User: The target is Restriction alleviation protein, Lar family, and the binder is an antibody Fv. Residues are numbered sequentially along each chain.

Target: MNYEPVPQLKPCPFCGKTPMMKWSLDKPIIECANRKCEIQPSTFLHVTTDNARKLASIWNKRKEDE

Starting antibody, heavy chain then light chain: VH: QVQLVQSGAEVKKPGASVKVSCKASGYTLRRAQIHWVRQAPGQGLEWIGEFLPAFRVANYNEKFKSKATMTVDTSTNTAYMELSSLRSEDTAVYYCASEWLVSRGSIKLYWGQGTLVTVSS VL: DIQMTQSPSSLSASVGDRVTITCSASSSDGIFYWYQQKPGKAPKLLIYDADILQSGVPSRFSGSGSGTDYTFTISSLQPEDIATYYCQQQSNPSSTFGQGTKVEIK

The structures and the binding effects discussed here are all computed, not measured, and they may be mistaken.

The first step is a single light-chain mutation, D29N, in the first light-chain loop. What does Asp29 do, and what happens when it changes?

Advisor: In the starting design, which serves as the first baseline, light-chain Asp29 hydrogen-bonds to the target's Thr18, both to its backbone and to its side chain, and also packs against it. The mutation is predicted to be tolerated: binding comes out about level, and the baseline stays as it was. Asn29 still packs on Thr18 and keeps one hydrogen bond, now between the two backbones. Thr18 carries no charge, so losing the negative charge of Asp29 probably costs little.

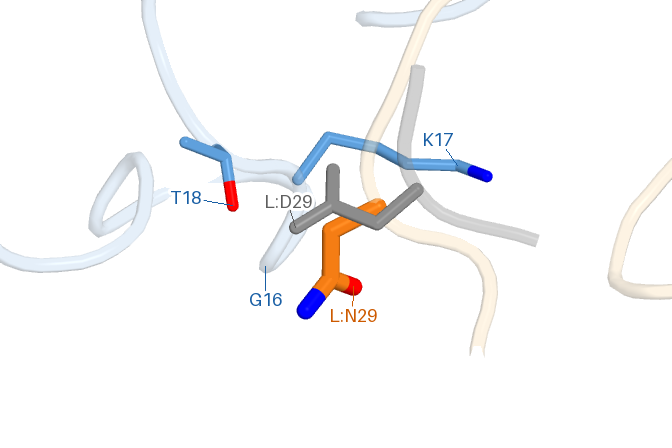
Light-chain D29N beside the target's Gly16, Lys17 and Thr18, with the old side chain in gray, the new one in orange and the target in blue. In every panel, a dashed line is a polar contact in that particular model; the text follows the consensus of the predictions, so the two can differ.

User: Next come two mutations together: heavy-chain R31V, in the first heavy-chain loop, and light-chain I52V, in the second light-chain loop.

Advisor: Heavy-chain Arg31 lies against the target's Trp23, and light-chain Ile52 against the target's Arg35. With both changed, the design ranks level with the baseline, which is kept. Val31 still packs on Trp23, while Val52 hardly reaches Arg35. Elsewhere, heavy-chain Leu52 loses its packing on the target's Met21, and heavy-chain Arg104 loses a hydrogen bond to the backbone of Cys32. Trp23 is large and aromatic, so a greasy side chain can plausibly stand in for arginine there.

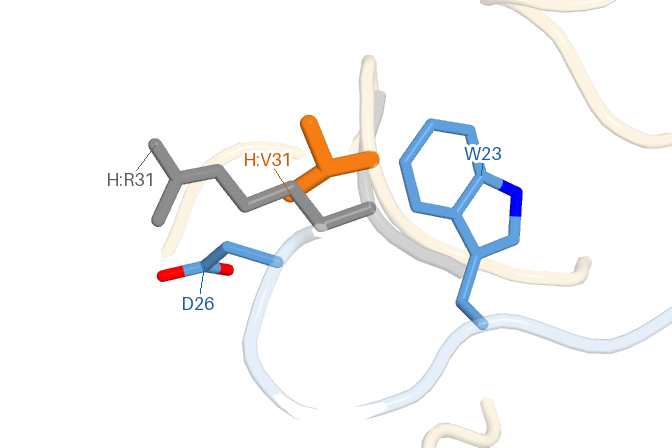
Heavy-chain R31V beside the target's Trp23 and Asp26.

User: Now the second heavy-chain loop, with F51Y and F55Y made in one step. What are the two phenylalanines touching?

Advisor: Heavy-chain Phe51 packs on the target's Tyr3. Phe55 is buried more deeply, among the target's Met21, Pro28, Asp50, Ala52 and Leu55. The pair is predicted to bind worse, so neither mutation is carried forward. The model no longer settles on a placement for either tyrosine. Each tyrosine adds a polar hydroxyl to a ring, which may sit poorly against such largely greasy surroundings, but the step can't say which of the two does the harm.

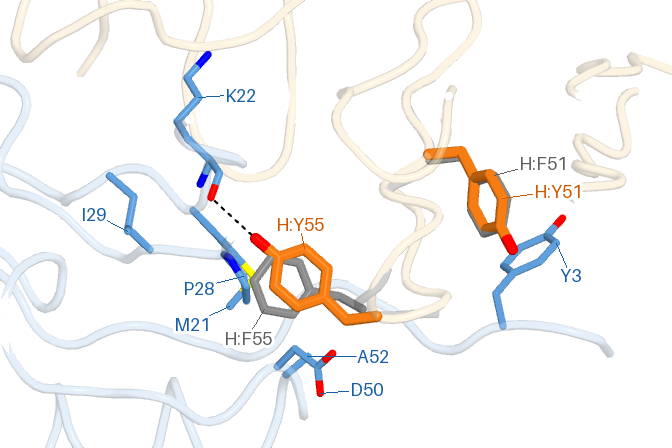
Heavy-chain F55Y and F51Y beside the target's Tyr3, Met21, Lys22, Pro28, Ile29, Asp50 and Ala52.

User: Position 31 again, this time as heavy-chain R31Y, paired with heavy-chain R104P in the third loop.

Advisor: Arg31 packs on the target's Trp23. Arg104 does more: it forms a salt bridge with the target's Glu31, packs on Glu31 and Gln40, and hydrogen-bonds to the backbones of Cys32 and Gln40. Even so, the modelled interaction is essentially unchanged, and the baseline stands. Tyr31 still covers Trp23, whereas Pro104 only grazes its neighbors. Heavy-chain Phe55 gains contact with Trp23 and light-chain Asn92 with Val6, while heavy-chain Leu52 loses Met21 and light-chain Ser28 loses a hydrogen bond to Lys17. An aromatic side chain suits Trp23, and the new contacts may offset the lost salt bridge.

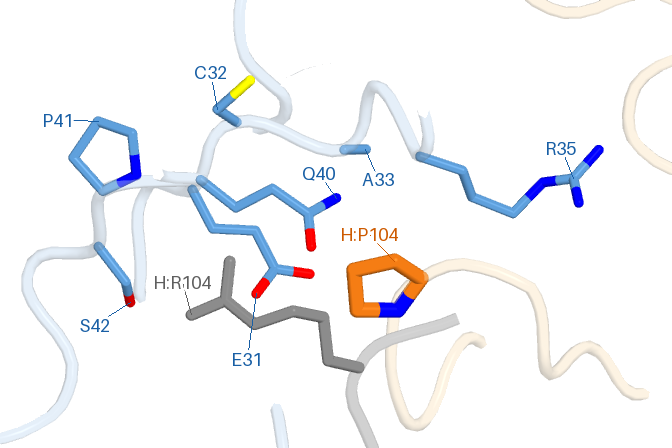
Heavy-chain R104P beside the target's Glu31, Cys32, Ala33, Arg35, Gln40, Pro41 and Ser42.

User: What about heavy-chain A58F together with heavy-chain N59L, at the end of the second loop?

Advisor: Ala58 pairs backbone to backbone with the target's Glu4. Asn59 packs on the target's Val6, and its side chain hydrogen-bonds to that residue's backbone. With both mutations the design scores below the baseline and is set aside. Neither new residue gets a reliable position in the model. Phenylalanine is much bulkier than alanine, and leucine is greasy where asparagine is polar; either change could be to blame.

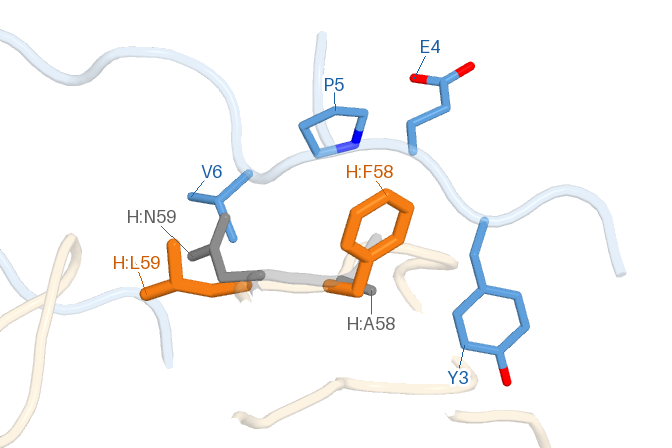
Heavy-chain A58F and N59L beside the target's Tyr3, Glu4, Pro5 and Val6.

User: Then take position 59 alone: heavy-chain N59I.

Advisor: The residue being replaced is the same Asn59, with its packing and hydrogen bond at the target's Val6. On its own, N59I is predicted to be damaging, and the baseline keeps its asparagine. Where Ile59 would sit is left uncertain. Although Val6 is itself greasy, a bulky, greasy side chain seems unwelcome at this spot.

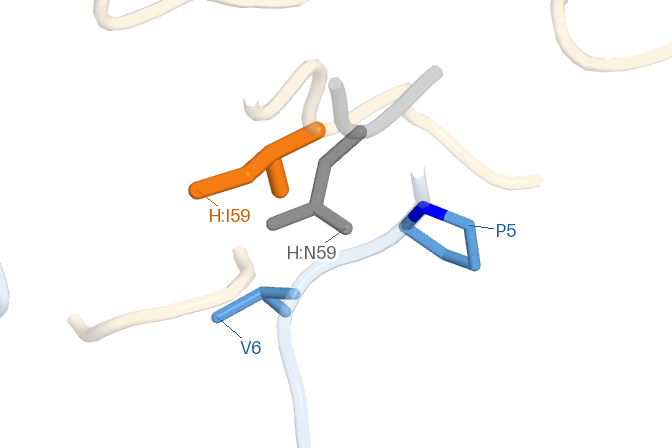
Heavy-chain N59I beside the target's Pro5 and Val6.

User: And a small polar residue in the same place, heavy-chain N59S?

Advisor: Here too the contacts at stake are Asn59's packing and hydrogen bond at Val6. This time the predicted binding hardly moves, and the baseline is unchanged. Ser59 makes no lasting contact with the target, so the asparagine's own contacts don't appear essential. Serine is small and polar, which may be why it is accepted where isoleucine is not.

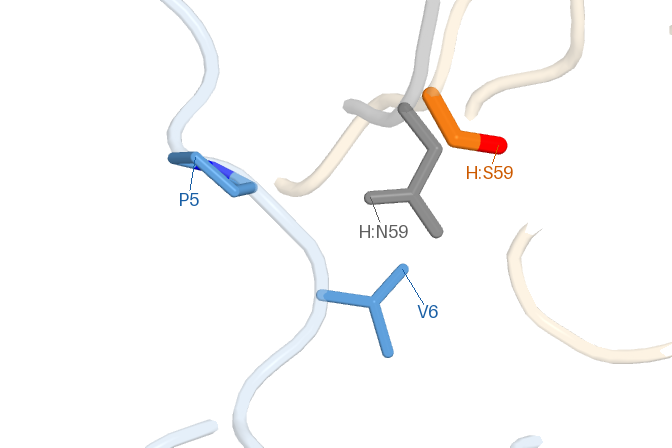
Heavy-chain N59S beside the target's Pro5 and Val6.

User: The following step joins heavy-chain R31S with light-chain D51N, in the second light-chain loop.

Advisor: Arg31 packs on the target's Trp23, and light-chain Asp51 forms a salt bridge with the target's Arg35. The modelled interaction gets weaker, so both original residues stay. Neither Ser31 nor Asn51 is placed with confidence. Serine offers Trp23 little surface to pack against, and asparagine has no charge to pair with Arg35. Both are plausible causes, and the step doesn't separate them.

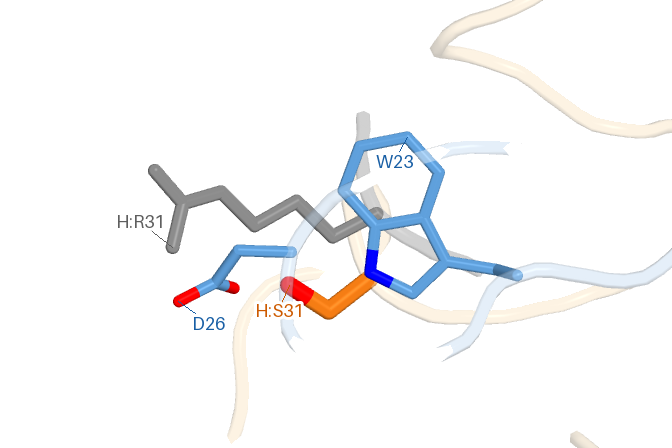
Heavy-chain R31S beside the target's Trp23 and Asp26.

User: F51Y returns, now with heavy-chain E50S next to it.

Advisor: Phe51 packs on the target's Tyr3, while Glu50 has no steady contact with the target. The combination ranks lower than the baseline and isn't adopted. The model is unsure of both new residues. Tyrosine's added hydroxyl may again be a poor match at position 51, but the contacts don't reveal what E50S contributes.

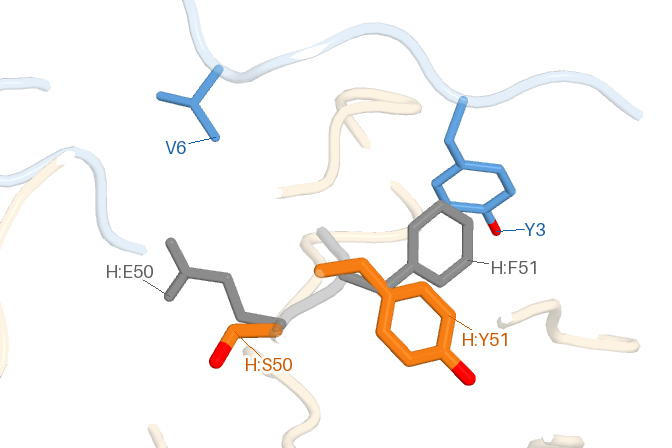
Heavy-chain F51Y and E50S beside the target's Tyr3 and Val6.

User: Another try at position 31: heavy-chain R31M, with light-chain S91L in the third light-chain loop.

Advisor: Arg31 packs on the target's Trp23; light-chain Ser91 touches nothing steadily. Together the mutations are predicted to bind better, and both enter the baseline. Met31 keeps the packing on Trp23, and Leu91 newly packs on the target's Thr18. This comes despite the loss of a salt bridge between heavy-chain Glu99 and Lys22, and of a hydrogen bond from light-chain Ser28 to Lys17. Added greasy surface at one or both positions is a likely reason, though the credit can't be divided.

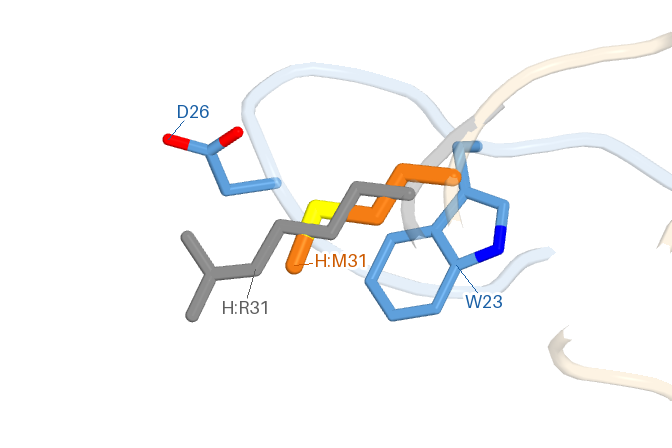
Heavy-chain R31M beside the target's Trp23 and Asp26.

User: With Met31 and Leu91 in place, heavy-chain A54G is made alone.

Advisor: Ala54, in the second heavy-chain loop, packs on the target's Trp23. Removing its methyl group is predicted to be strongly advantageous: the design ranks far higher, and Gly54 joins the baseline. Gly54 itself only brushes Trp23 and Asp50. Its neighbors do more, with Met31 reaching Asp26, heavy-chain Gln33 hydrogen-bonding to Lys22, and Glu99 regaining its salt bridge with Lys22. In exchange, heavy-chain Arg56 loses a backbone hydrogen bond with Glu4, and Ala58 its packing on Tyr3. The smaller residue may give the surrounding side chains room to settle.

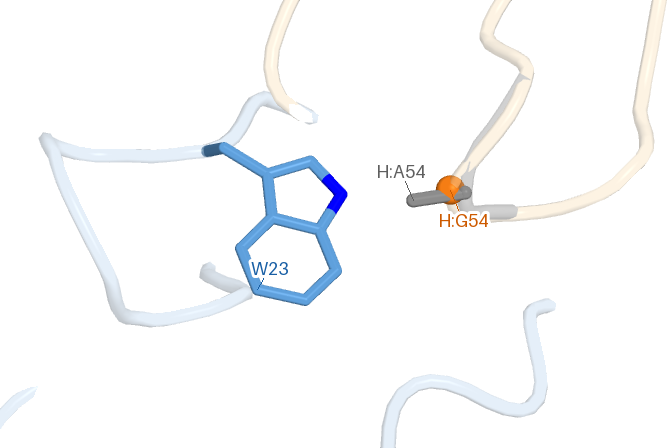
Heavy-chain A54G beside the target's Trp23.

User: Next, heavy-chain R30Y and light-chain N92M.

Advisor: In the current baseline, heavy-chain Arg30 packs on the target's Trp23, and light-chain Asn92 lies only loosely near Val6, Pro7 and Leu9. The two mutations are predicted to be neutral together, so neither is kept. Tyr30 still packs on Trp23 and adds a hydrogen bond to Asp50, and Met92 packs on Val6 and Met21. Heavy-chain Val57, however, loses its packing on Glu4 and Pro5. Those losses may cancel the gains.

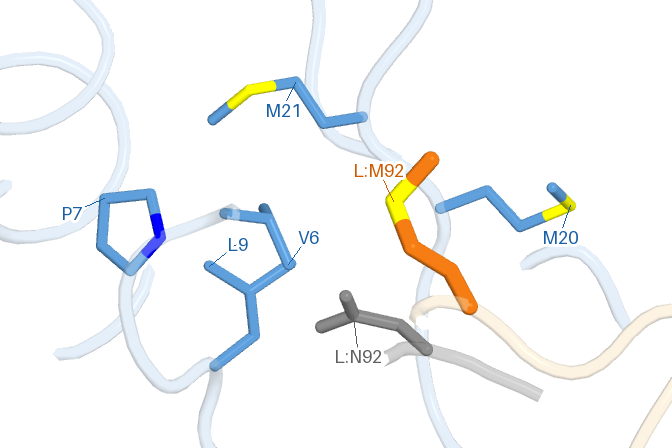
Light-chain N92M beside the target's Val6, Pro7, Leu9, Met20 and Met21.

User: Position 55 has been tested only alongside another mutation. What does heavy-chain F55W do by itself?

Advisor: Phe55 now packs on seven target residues: Met21, Lys22, Trp23, Pro28, Asp50, Ala52 and Leu55. Changing it to tryptophan is predicted to be severely damaging, and Phe55 stays. The model finds no dependable position for Trp55. Tryptophan is larger than phenylalanine, so the likeliest explanation is that the space is already full.

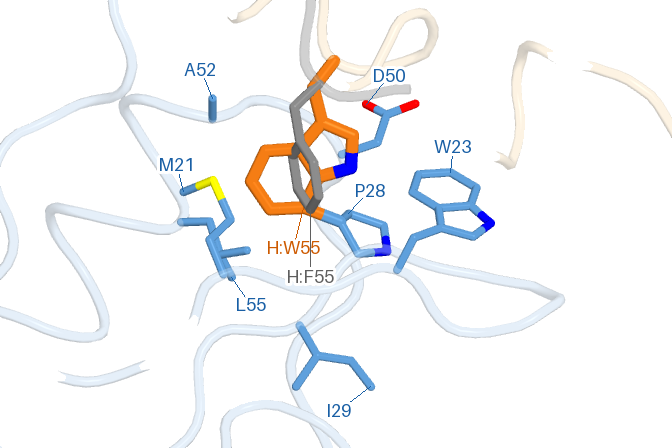
Heavy-chain F55W beside the target's Met21, Trp23, Pro28, Ile29, Asp50, Ala52 and Leu55.

User: Then heavy-chain L101Q, in the third loop, with light-chain Q90Y.

Advisor: Heavy-chain Leu101 makes only glancing contact with target residues around Lys22 and Glu31, and light-chain Gln90 has no steady contact. This pair scores above the baseline, and both mutations are carried forward. Gln101 hydrogen-bonds to Lys22, Ser24 and Glu31, packs on Lys22 and Ser24, and pairs backbone to backbone with Leu25. Tyr90 packs on Met20. Gln33 and Glu99 lose their contacts with Lys22, and Val57 its packing on Glu4. A polar side chain plausibly suits the charged and polar residues near position 101, but Tyr90 may share the credit.

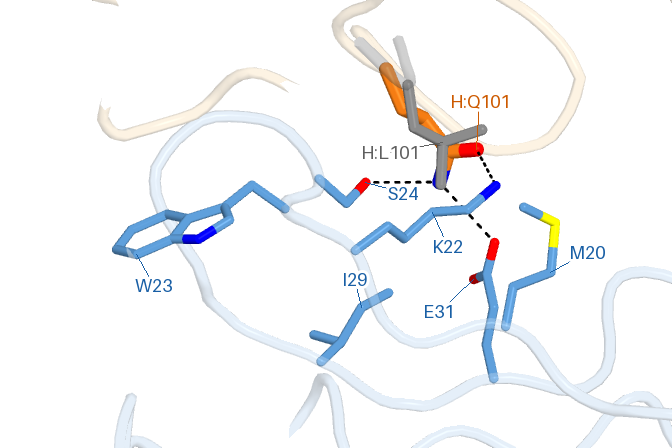
Heavy-chain L101Q beside the target's Met20, Lys22, Trp23, Ser24, Ile29 and Glu31.

User: From that baseline, heavy-chain A58T and heavy-chain G105S go in together.

Advisor: Ala58 holds its backbone hydrogen bond with the target's Glu4, and Gly105 has no steady contact. The pair is predicted to bind far worse and is dropped. Yet Thr58 keeps the bond to Glu4 and packs on Tyr3, while Ser105 just skims Arg35. Arg56 and heavy-chain Thr71 also gain contacts, at Glu4 and Tyr3. Against that, Val57 loses Pro5, and Gln101 loses its hydrogen bonds to Ser24 and Leu25. These changes don't clearly account for so large a drop.

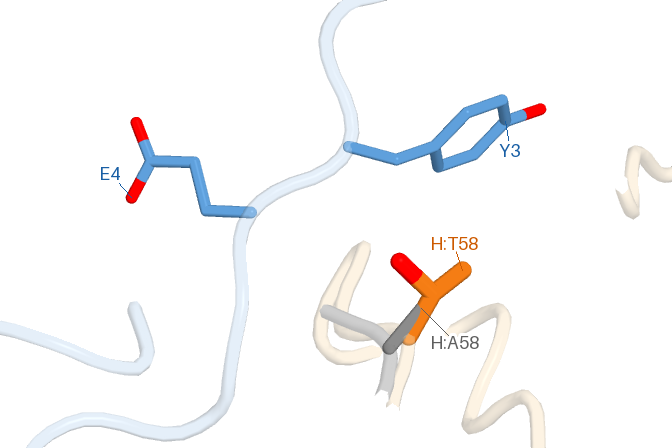
Heavy-chain A58T beside the target's Tyr3 and Glu4.

User: And G105S with light-chain G30N instead?

Advisor: Neither Gly105 nor light-chain Gly30 touches the target steadily. This version is also predicted to bind worse, so both glycines remain. Ser105 now packs on Arg35, and Asn30 still makes no steady contact. Gln101 loses its contacts with Ser24 and its backbone bond with Leu25, which may outweigh the gain at Arg35. Which mutation causes that is unclear.

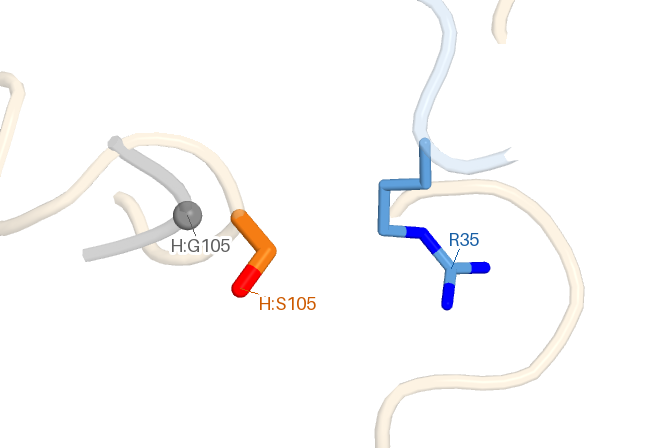
Heavy-chain G105S beside the target's Arg35.

User: Which design ends up best?

Advisor: The one carrying heavy-chain R31M, A54G and L101Q with light-chain Q90Y and S91L. It is predicted to bind far better than the starting antibody.

Best design, heavy chain then light chain: VH: QVQLVQSGAEVKKPGASVKVSCKASGYTLRMAQIHWVRQAPGQGLEWIGEFLPGFRVANYNEKFKSKATMTVDTSTNTAYMELSSLRSEDTAVYYCASEWQVSRGSIKLYWGQGTLVTVSS VL: DIQMTQSPSSLSASVGDRVTITCSASSSDGIFYWYQQKPGKAPKLLIYDADILQSGVPSRFSGSGSGTDYTFTISSLQPEDIATYYCQQYLNPSSTFGQGTKVEIK

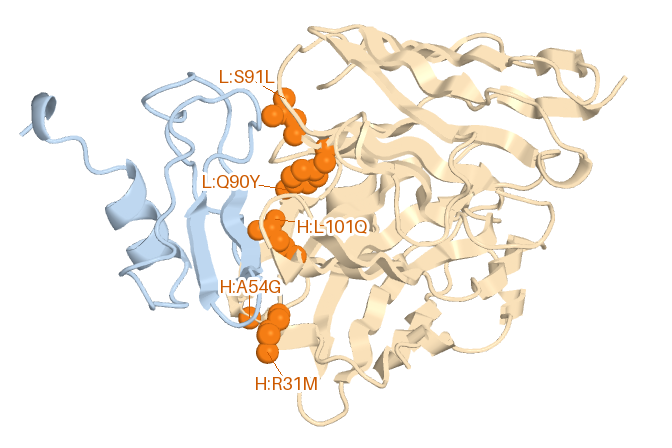
The whole final complex, with the target in pale blue, the binder in pale orange, and the side chains that differ from the start as orange spheres.

User: So what does this target want from a binder?

Advisor: The predictions favor a greasy, aromatic anchor at heavy-chain position 55, sized like phenylalanine. Tryptophan fails there alone, and tyrosine appears only in a weaker pair. Phe51, against the target's Tyr3, also looks worth keeping, though F51Y was never tested alone.

Around the target's Trp23, they favor a very small residue at heavy-chain 54, where glycine gives the clearest single gain. Position 31 accepts methionine, valine or tyrosine in pairs that hold or improve binding; serine appears only in a weaker one.

Beside the target's Val6, heavy-chain position 59 should stay small or polar, as asparagine or serine, and avoid isoleucine and probably leucine. Keeping Ala58 and Gly105 is the cautious choice, since their replacements appear only in weaker pairs.

Near the target's Lys22, Ser24 and Glu31, a polar glutamine at heavy-chain 101 looks useful. Arg104 forms a salt bridge with Glu31, but the neutral result with proline suggests it isn't indispensable. On the light chain, Tyr90 and Leu91 add packing on Met20 and Thr18, each credited only as part of a pair. Asp49 and Asp51 offer negative charge to the target's Arg35, and it seems prudent to keep both, although Asp49 was never varied and D51N was tested only alongside R31S.